The binder covers a patch on an N-acetyltransferase from Flavobacteriales, where one face of a helix lies beside several strands and loops. The surface mixes aromatic and small nonpolar side chains with charged ones, most of them acidic. The binder is an antibody Fv.

Target sequence, possibly a single domain of the protein: MEFVKTDDGKRGSVQLMDGTTEAGAMNYTWAGSDKIIIDHTHVNENYKGQGIGKQILENIIAWLRADNIKVMPLCPFAKAQFDKNADFRDVLM

Starting design: VH: QVQLKESGPGLVQPSQTLSLTCTVSGFSLTLGGVNWVRQATGRGLEWMGGVERNGKTKYNSALKSRLTITRDTSKSQVFLKMHSLQSEDTATYYCARLTFSLNAPTYIMDAWGQGTTVTVSS VL: DIQMTQSPASLSASLGETVTIECRASEDINGRLAWYQQKPGKSPQLLIYNADYLFTGVPSRFSGSGSGTQYSLKINSLQSEDVASYFCQHNGNLIYTFGGGTKLELK

All structures and binding outcomes here come from computation, and none has been measured. Binder residues carry H: for the heavy chain or L: for the light chain, while target residues have no prefix. Numbering runs sequentially along each chain and follows no antibody scheme.

At the start, CDR-H3 spans the target's helix (N59, A62, W63, A66, D67) and strand residues E2, F3, K5 and V14. CDR-H2 reaches S33, D34, D67 and I69, and CDR-H1 meets D7 and W30. Each step changes the working design, meaning the best so far, and is compared with it.

Problem: What happens when H:F100Q + H:L102T puts two polar side chains into CDR-H3?

Solution: The pair is predicted to weaken binding greatly and is dropped. H:F100 rests against A62, W63 and A66 on the helix, while H:L102 nestles among F3, K5, V14 and N59. The variant cannot be placed reliably on the target. Glutamine and threonine probably cover these largely nonpolar surfaces poorly, though their separate effects are unknown.

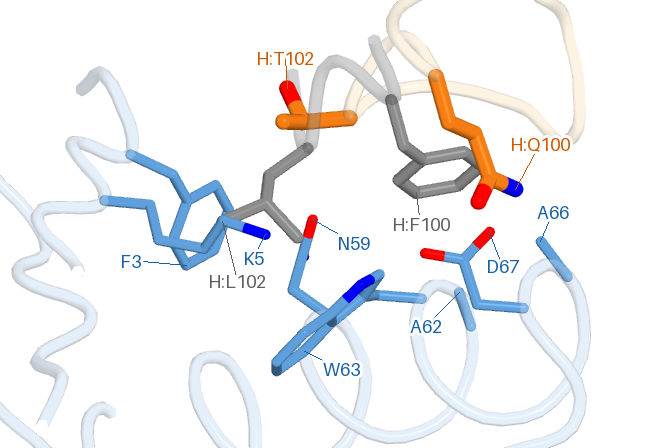
H:F100Q + H:L102T laid onto the earlier pose near F3, K5, W63 and A66, with old side chains gray, new ones orange and target residues blue. Throughout, dashed lines are the polar contacts of just the one model drawn; some don't hold up in repeat predictions, and the text doesn't count them.

Problem: How does H:R53N fare in CDR-H2?

Solution: It brings a large predicted loss, and arginine stays. H:R53 forms salt bridges with D34 and D67, hydrogen bonds to the backbone of S33 and lies against D67 and I69. With asparagine, no dependable pose emerges. A short, neutral amide presumably cannot span the two acids or offset their charge.

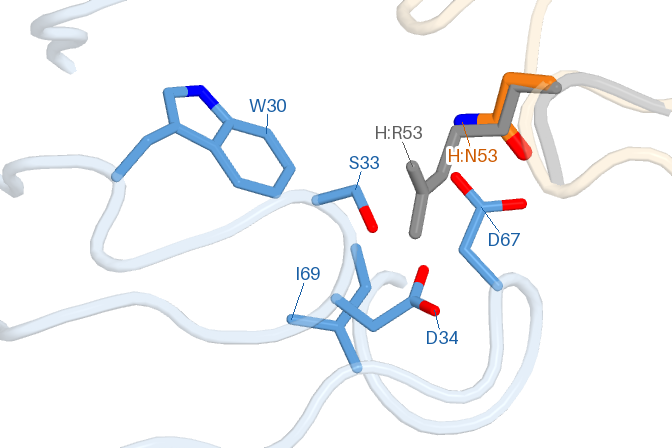
H:R53N laid onto the earlier pose near S33, D34, D67 and I69.

Problem: What does an aromatic ring do in CDR-H1, with H:L31F?

Solution: The change is predicted to be harmful and is set aside. Leucine sits against D7 and W30, whereas the phenylalanine variant has no well-defined position on the target. A ring can stack with tryptophan in principle, but here it may be too bulky or rigid.

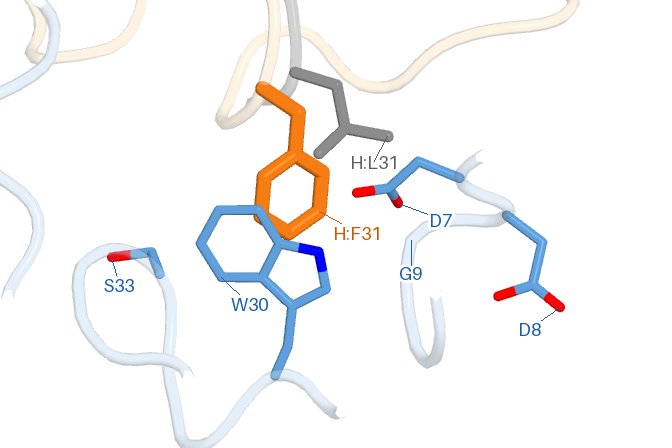
H:L31F with D7, G9 and W30 of the target.

Problem: What follows from changing both chains with H:N54I + L:Y53H?

Solution: The variant underperforms in silico, so neither change is kept. H:N54 only grazes D34, and L:Y53 has no consistent contact with the target. Afterward the pose is uncertain. Isoleucine may be a poor neighbor for an acid, but such sparse contacts neither explain the loss nor show which change causes it.

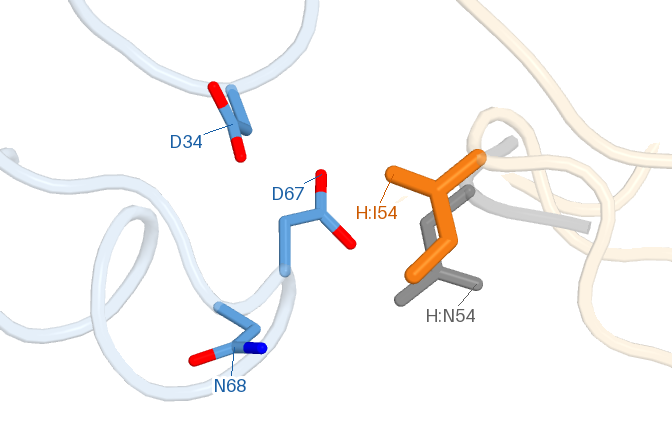
H:N54I, one of the two changes, with D34, D67 and N68.

Problem: How does a nonpolar side chain do at the arginine position, with H:R53L?

Solution: Leucine is predicted to destabilize the complex severely and is discarded. It could conceivably cover I69, but it cannot supply the salt bridges to D34 and D67 or the hydrogen bond to S33. No trustworthy pose is found, which suggests that nonpolar contact alone is insufficient here.

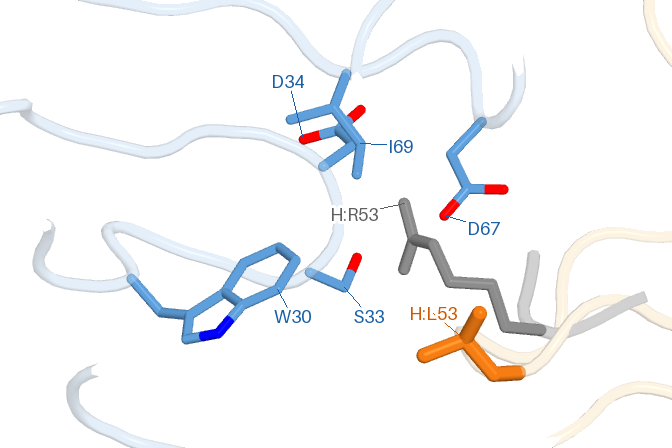
H:R53L with S33, D34, D67 and I69.

Problem: And what of histidine at that position, H:R53H?

Solution: This too is predicted to weaken binding sharply, and the working design stands. Where arginine joins S33, D34 and D67, the histidine variant yields no reliable arrangement. Histidine can donate hydrogen bonds, but it is shorter and mostly uncharged at neutral pH. All three replacements point to a need for reach and positive charge.

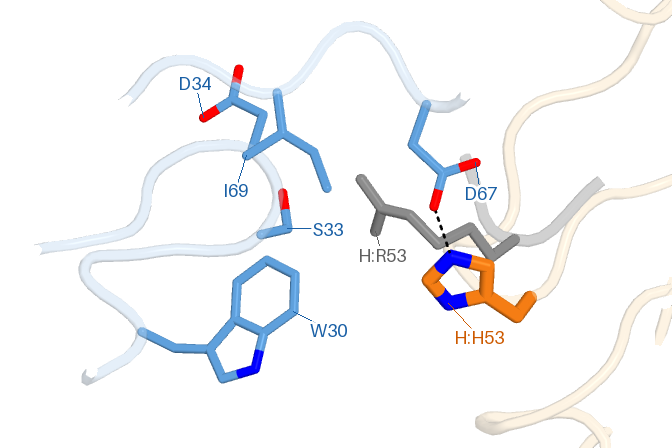
H:R53H with S33, D34, D67 and I69.

Problem: What is the effect of adding a hydroxyl to the ring on the helix, H:F100Y?

Solution: The result is a large predicted gain, and H:F100Y enters the working design. Phenylalanine touches A62, W63 and A66, and tyrosine retains the contacts with W63 and A66. An aromatic ring still suits this nonpolar face, but the hydroxyl makes no identified hydrogen bond to the target. These contacts do not account for the size of the gain.

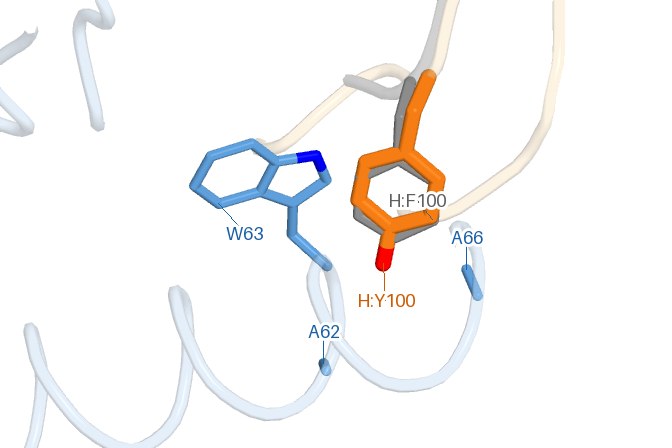
H:F100Y with A62, W63 and A66.

Problem: What does reversing a charge in CDR-H2 do, with H:E52R?

Solution: It is predicted to be harmless but brings no clear benefit, so glutamate remains. H:E52 has no lasting contact with the target. Arginine adds a salt bridge to D67 and a hydrogen bond to the backbone of A66. Since H:R53 and H:Y107 already engage these residues, another partner may add little beyond the cost of shedding its water.

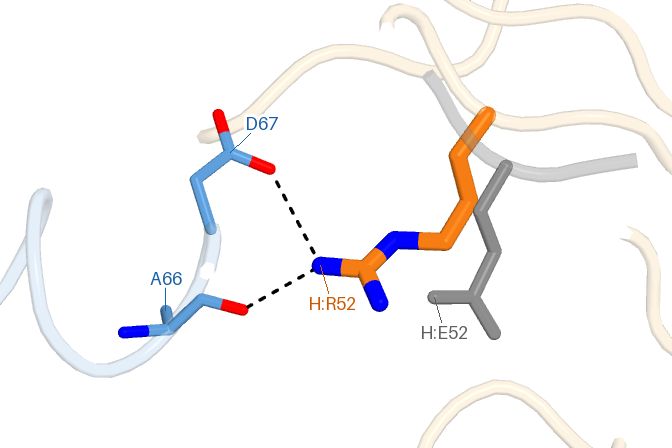
H:E52R with A66 and D67.

Problem: How does the space between strands and helix respond to H:L102F?

Solution: Phenylalanine is predicted to be very harmful and is not adopted. In the working design, H:L102 contacts F3, K5, V14, N59 and W63, and its backbone hydrogen bonds to N59. The ring keeps all of this except the contact with F3. That modest difference hardly explains so large a loss, though a flat ring may fit less comfortably than branched leucine.

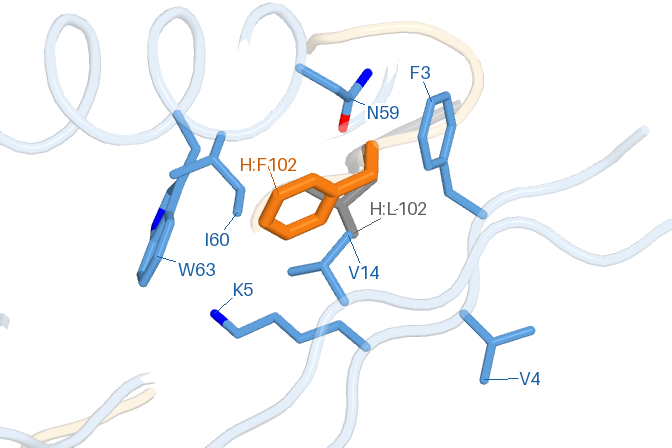
H:L102F with F3, K5, V14, N59 and W63.

Problem: What about tyrosine in the same place, H:L102Y?

Solution: It underperforms badly in silico, and leucine is retained. Leucine's fit among F3, K5, V14, N59 and W63 gives way to a complex too uncertain to describe. Both aromatic replacements fare poorly, which suggests that shape and size matter here as well as nonpolar character.

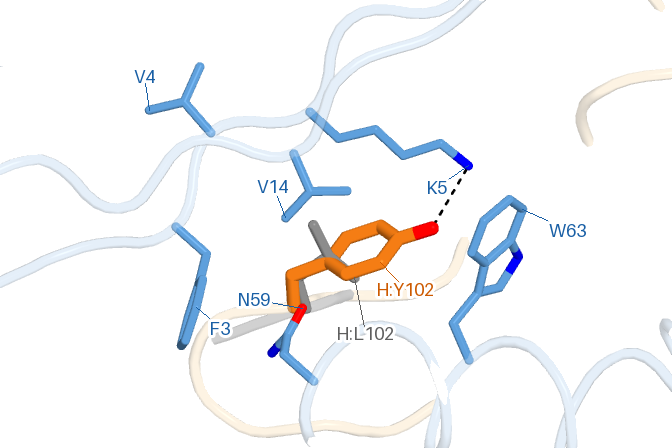
H:L102Y with F3, K5, V14, N59 and W63.

Problem: What comes of moving a side-chain branch, with H:L31I?

Solution: Predicted binding is essentially unchanged, and the working design keeps leucine. At this stage H:L31 touches only W30, while isoleucine touches both W30 and D7. The extra contact brings no evident advantage. Taken with the phenylalanine result, this suggests that the position accepts a medium aliphatic side chain more readily than a ring.

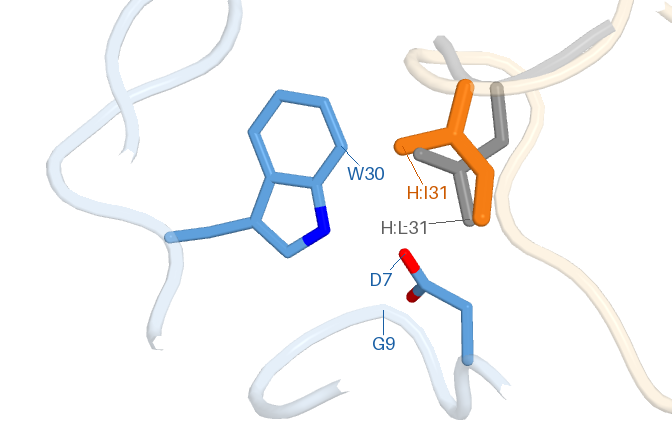
H:L31I with D7, G9 and W30.

Problem: How does H:Y107M affect the end of the helix?

Solution: Methionine is predicted to destabilize the complex greatly and is rejected. H:Y107 leans on A66, hydrogen bonds to the backbones of A66 and D67, and also hydrogen bonds to the D67 side chain. Methionine merely brushes D67, and H:L102 loses its contact with V14. The tyrosine probably both anchors the loop through its hydroxyl and supports it with its ring.

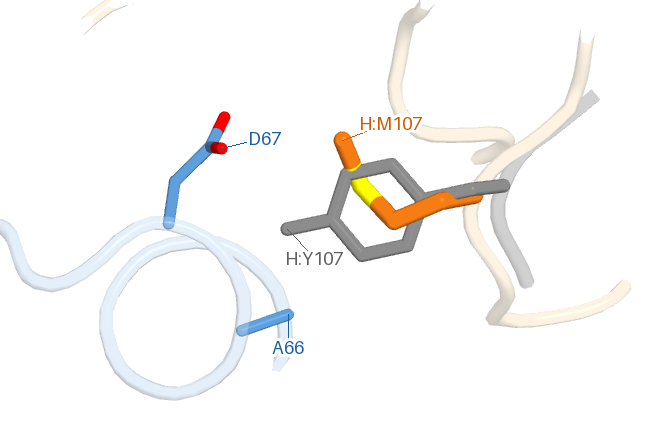
H:Y107M with A66 and D67.

Problem: What happens when two tyrosines are exchanged in H:Y100L + H:Y107E?

Solution: A large loss is predicted, so both tyrosines stay. H:Y100 covers W63 and A66, and H:Y107 engages A66 and D67, but the variant has no settled pose. Leucine offers less flat surface to the helix, and glutamate would bring negative charge near D67. Either could contribute, and this step cannot separate them.

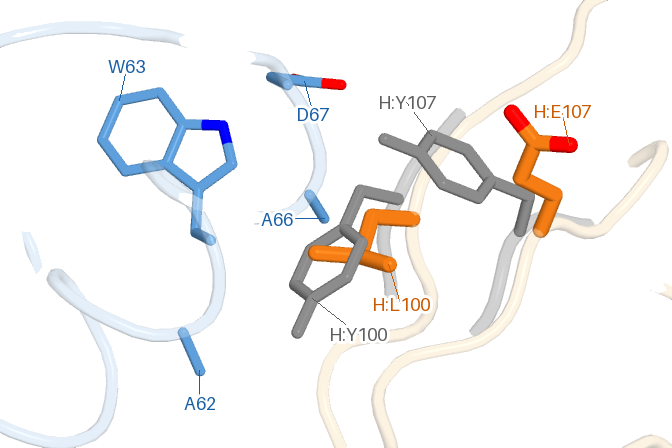
H:Y100L + H:Y107E laid onto the earlier pose near A62, W63, A66 and D67.

Problem: What does H:N103F do beside the target's first strand?

Solution: It is predicted to weaken binding severely and is left out. H:N103 lies against E2 and F3 and hydrogen bonds to the backbone of F3. With phenylalanine, the binder's placement becomes unreliable. Exposed strand backbone generally needs a polar partner, which asparagine's amide provides and a hydrocarbon ring cannot.

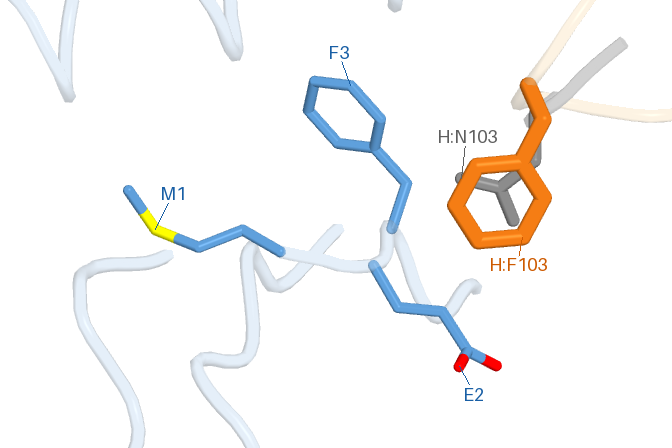
H:N103F with M1, E2 and F3.

Problem: How does the combination H:Y100F + H:N103L fare?

Solution: The pair is predicted to be very harmful and is not carried forward. Tyrosine meets W63 and A66 and asparagine bonds to F3, but the variant gives no credible pose. Reversing the helpful H:F100Y may explain part of the loss. However, the variant differs from the starting design, which has a defined interface, only by H:N103L. This suggests that leucine, like phenylalanine, is a poor substitute for the amide.

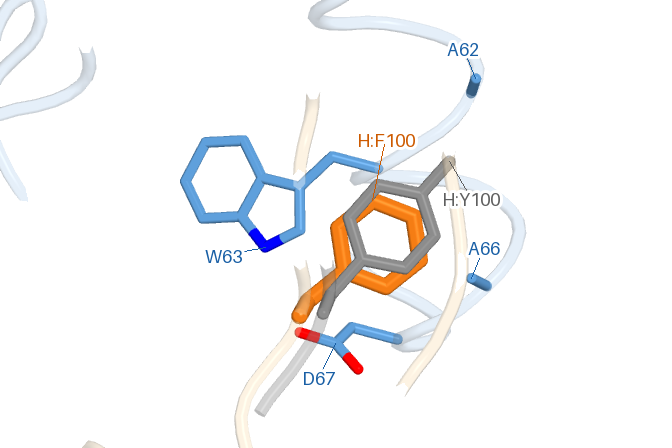
H:Y100F, one of the two changes, with A62, W63, A66 and D67.

Problem: What is the result of replacing the CDR-H3 proline, with H:P105L?

Solution: Leucine is predicted to strengthen binding, and H:P105L joins the working design. Proline makes no steady contact, whereas leucine lightly touches N59 and A62. Meanwhile H:N103 loses its contact with E2. Extra coverage of the helix or a less constrained backbone may help, but such faint contacts leave the reason open.

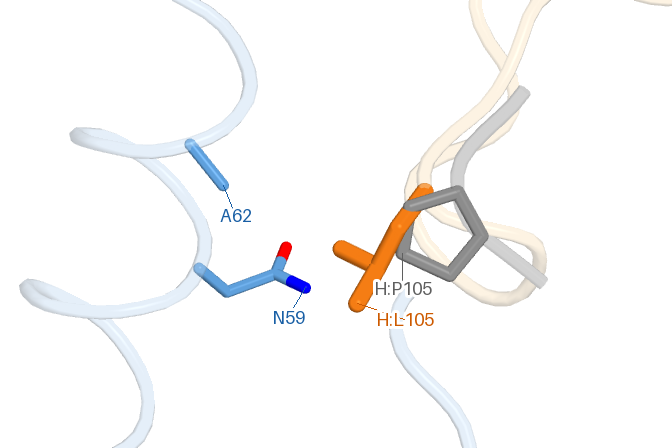
H:P105L with N59 and A62.

Problem: What do two shorter side chains do together in H:R53N + H:L102V?

Solution: They underperform by a wide margin in silico and are dropped. Asparagine hydrogen bonds to D67 but gives up both salt bridges and the contacts with S33 and I69. Valine keeps F3, K5 and the backbone hydrogen bond to N59, yet no longer fills the space against V14, N59 and W63. Elsewhere, H:L31 leaves W30 and H:Y107 lets go of A66. H:R53N alone is a large predicted loss in an earlier step, so valine's share is unknown.

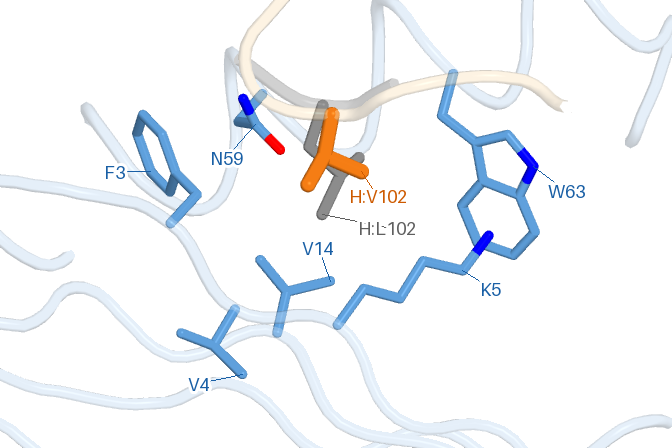
H:L102V, one of the two changes, with F3, K5, V14, N59 and W63.

Problem: How does H:G32D + H:Y100F compare with the working design?

Solution: The pair outperforms it in silico, and both changes are kept. Neither glycine nor aspartate at H:32 makes steady contact with the target. Phenylalanine regains A62 alongside W63 and A66, H:L105 settles more firmly against N59, and H:L102 loses W63. Aspartate might act indirectly by shaping the loops, but neither change is isolated in this background. Given the earlier gain from H:F100Y, the preferred ring may depend on its neighbors.

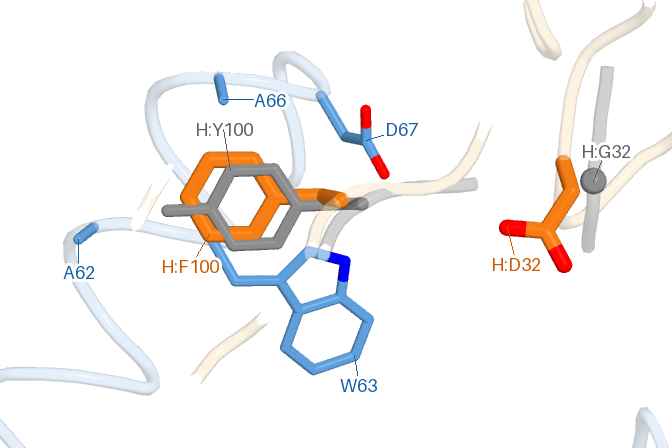
H:G32D + H:Y100F with A62, W63, A66 and D67.

That variant is the best design overall. It differs from the start only by H:G32D + H:P105L, since H:100 has returned to phenylalanine. It is predicted to bind much more strongly than the starting design, and its modelled interface is confidently placed.

Final design: VH: QVQLKESGPGLVQPSQTLSLTCTVSGFSLTLDGVNWVRQATGRGLEWMGGVERNGKTKYNSALKSRLTITRDTSKSQVFLKMHSLQSEDTATYYCARLTFSLNALTYIMDAWGQGTTVTVSS VL: DIQMTQSPASLSASLGETVTIECRASEDINGRLAWYQQKPGKSPQLLIYNADYLFTGVPSRFSGSGSGTQYSLKINSLQSEDVASYFCQHNGNLIYTFGGGTKLELK

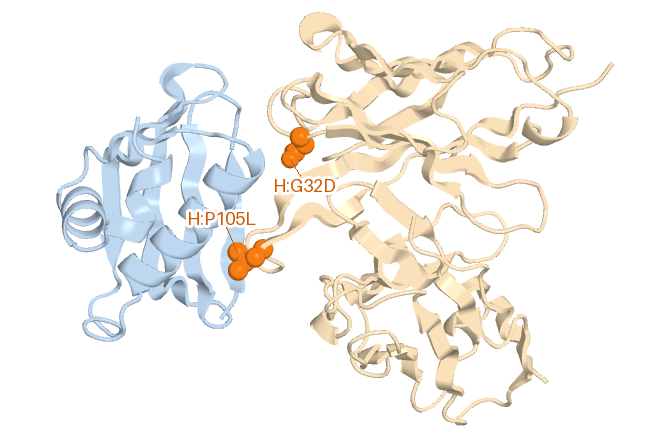
The whole final complex, with the target pale blue, the binder pale orange and the side chains that differ from the start as orange spheres.

For this target, the predictions favor an interface carried by the heavy chain. The nonpolar helix face at A62, W63 and A66 suits an aromatic ring at H:100, either phenylalanine or tyrosine depending on context. The space among F3, K5, V14 and N59 suits leucine at H:102, and W30 accepts leucine or isoleucine at H:31. Leucine at H:105 adds contact with N59. Aspartate at H:32 belongs to the best design, although its own contribution is unresolved.

Around these nonpolar contacts, the predictions favor specific polar partners: long, positively charged arginine at H:53 for the site formed by S33, D34 and D67, asparagine at H:103 for the backbone of F3, and tyrosine at H:107 for A66 and D67. They argue against rings at H:31 and H:102, nonpolar replacements at H:103, shorter neutral side chains at H:53 and removal of the H:107 tyrosine. Additional contacts, even a new salt bridge to D67, do not by themselves guarantee a predicted gain.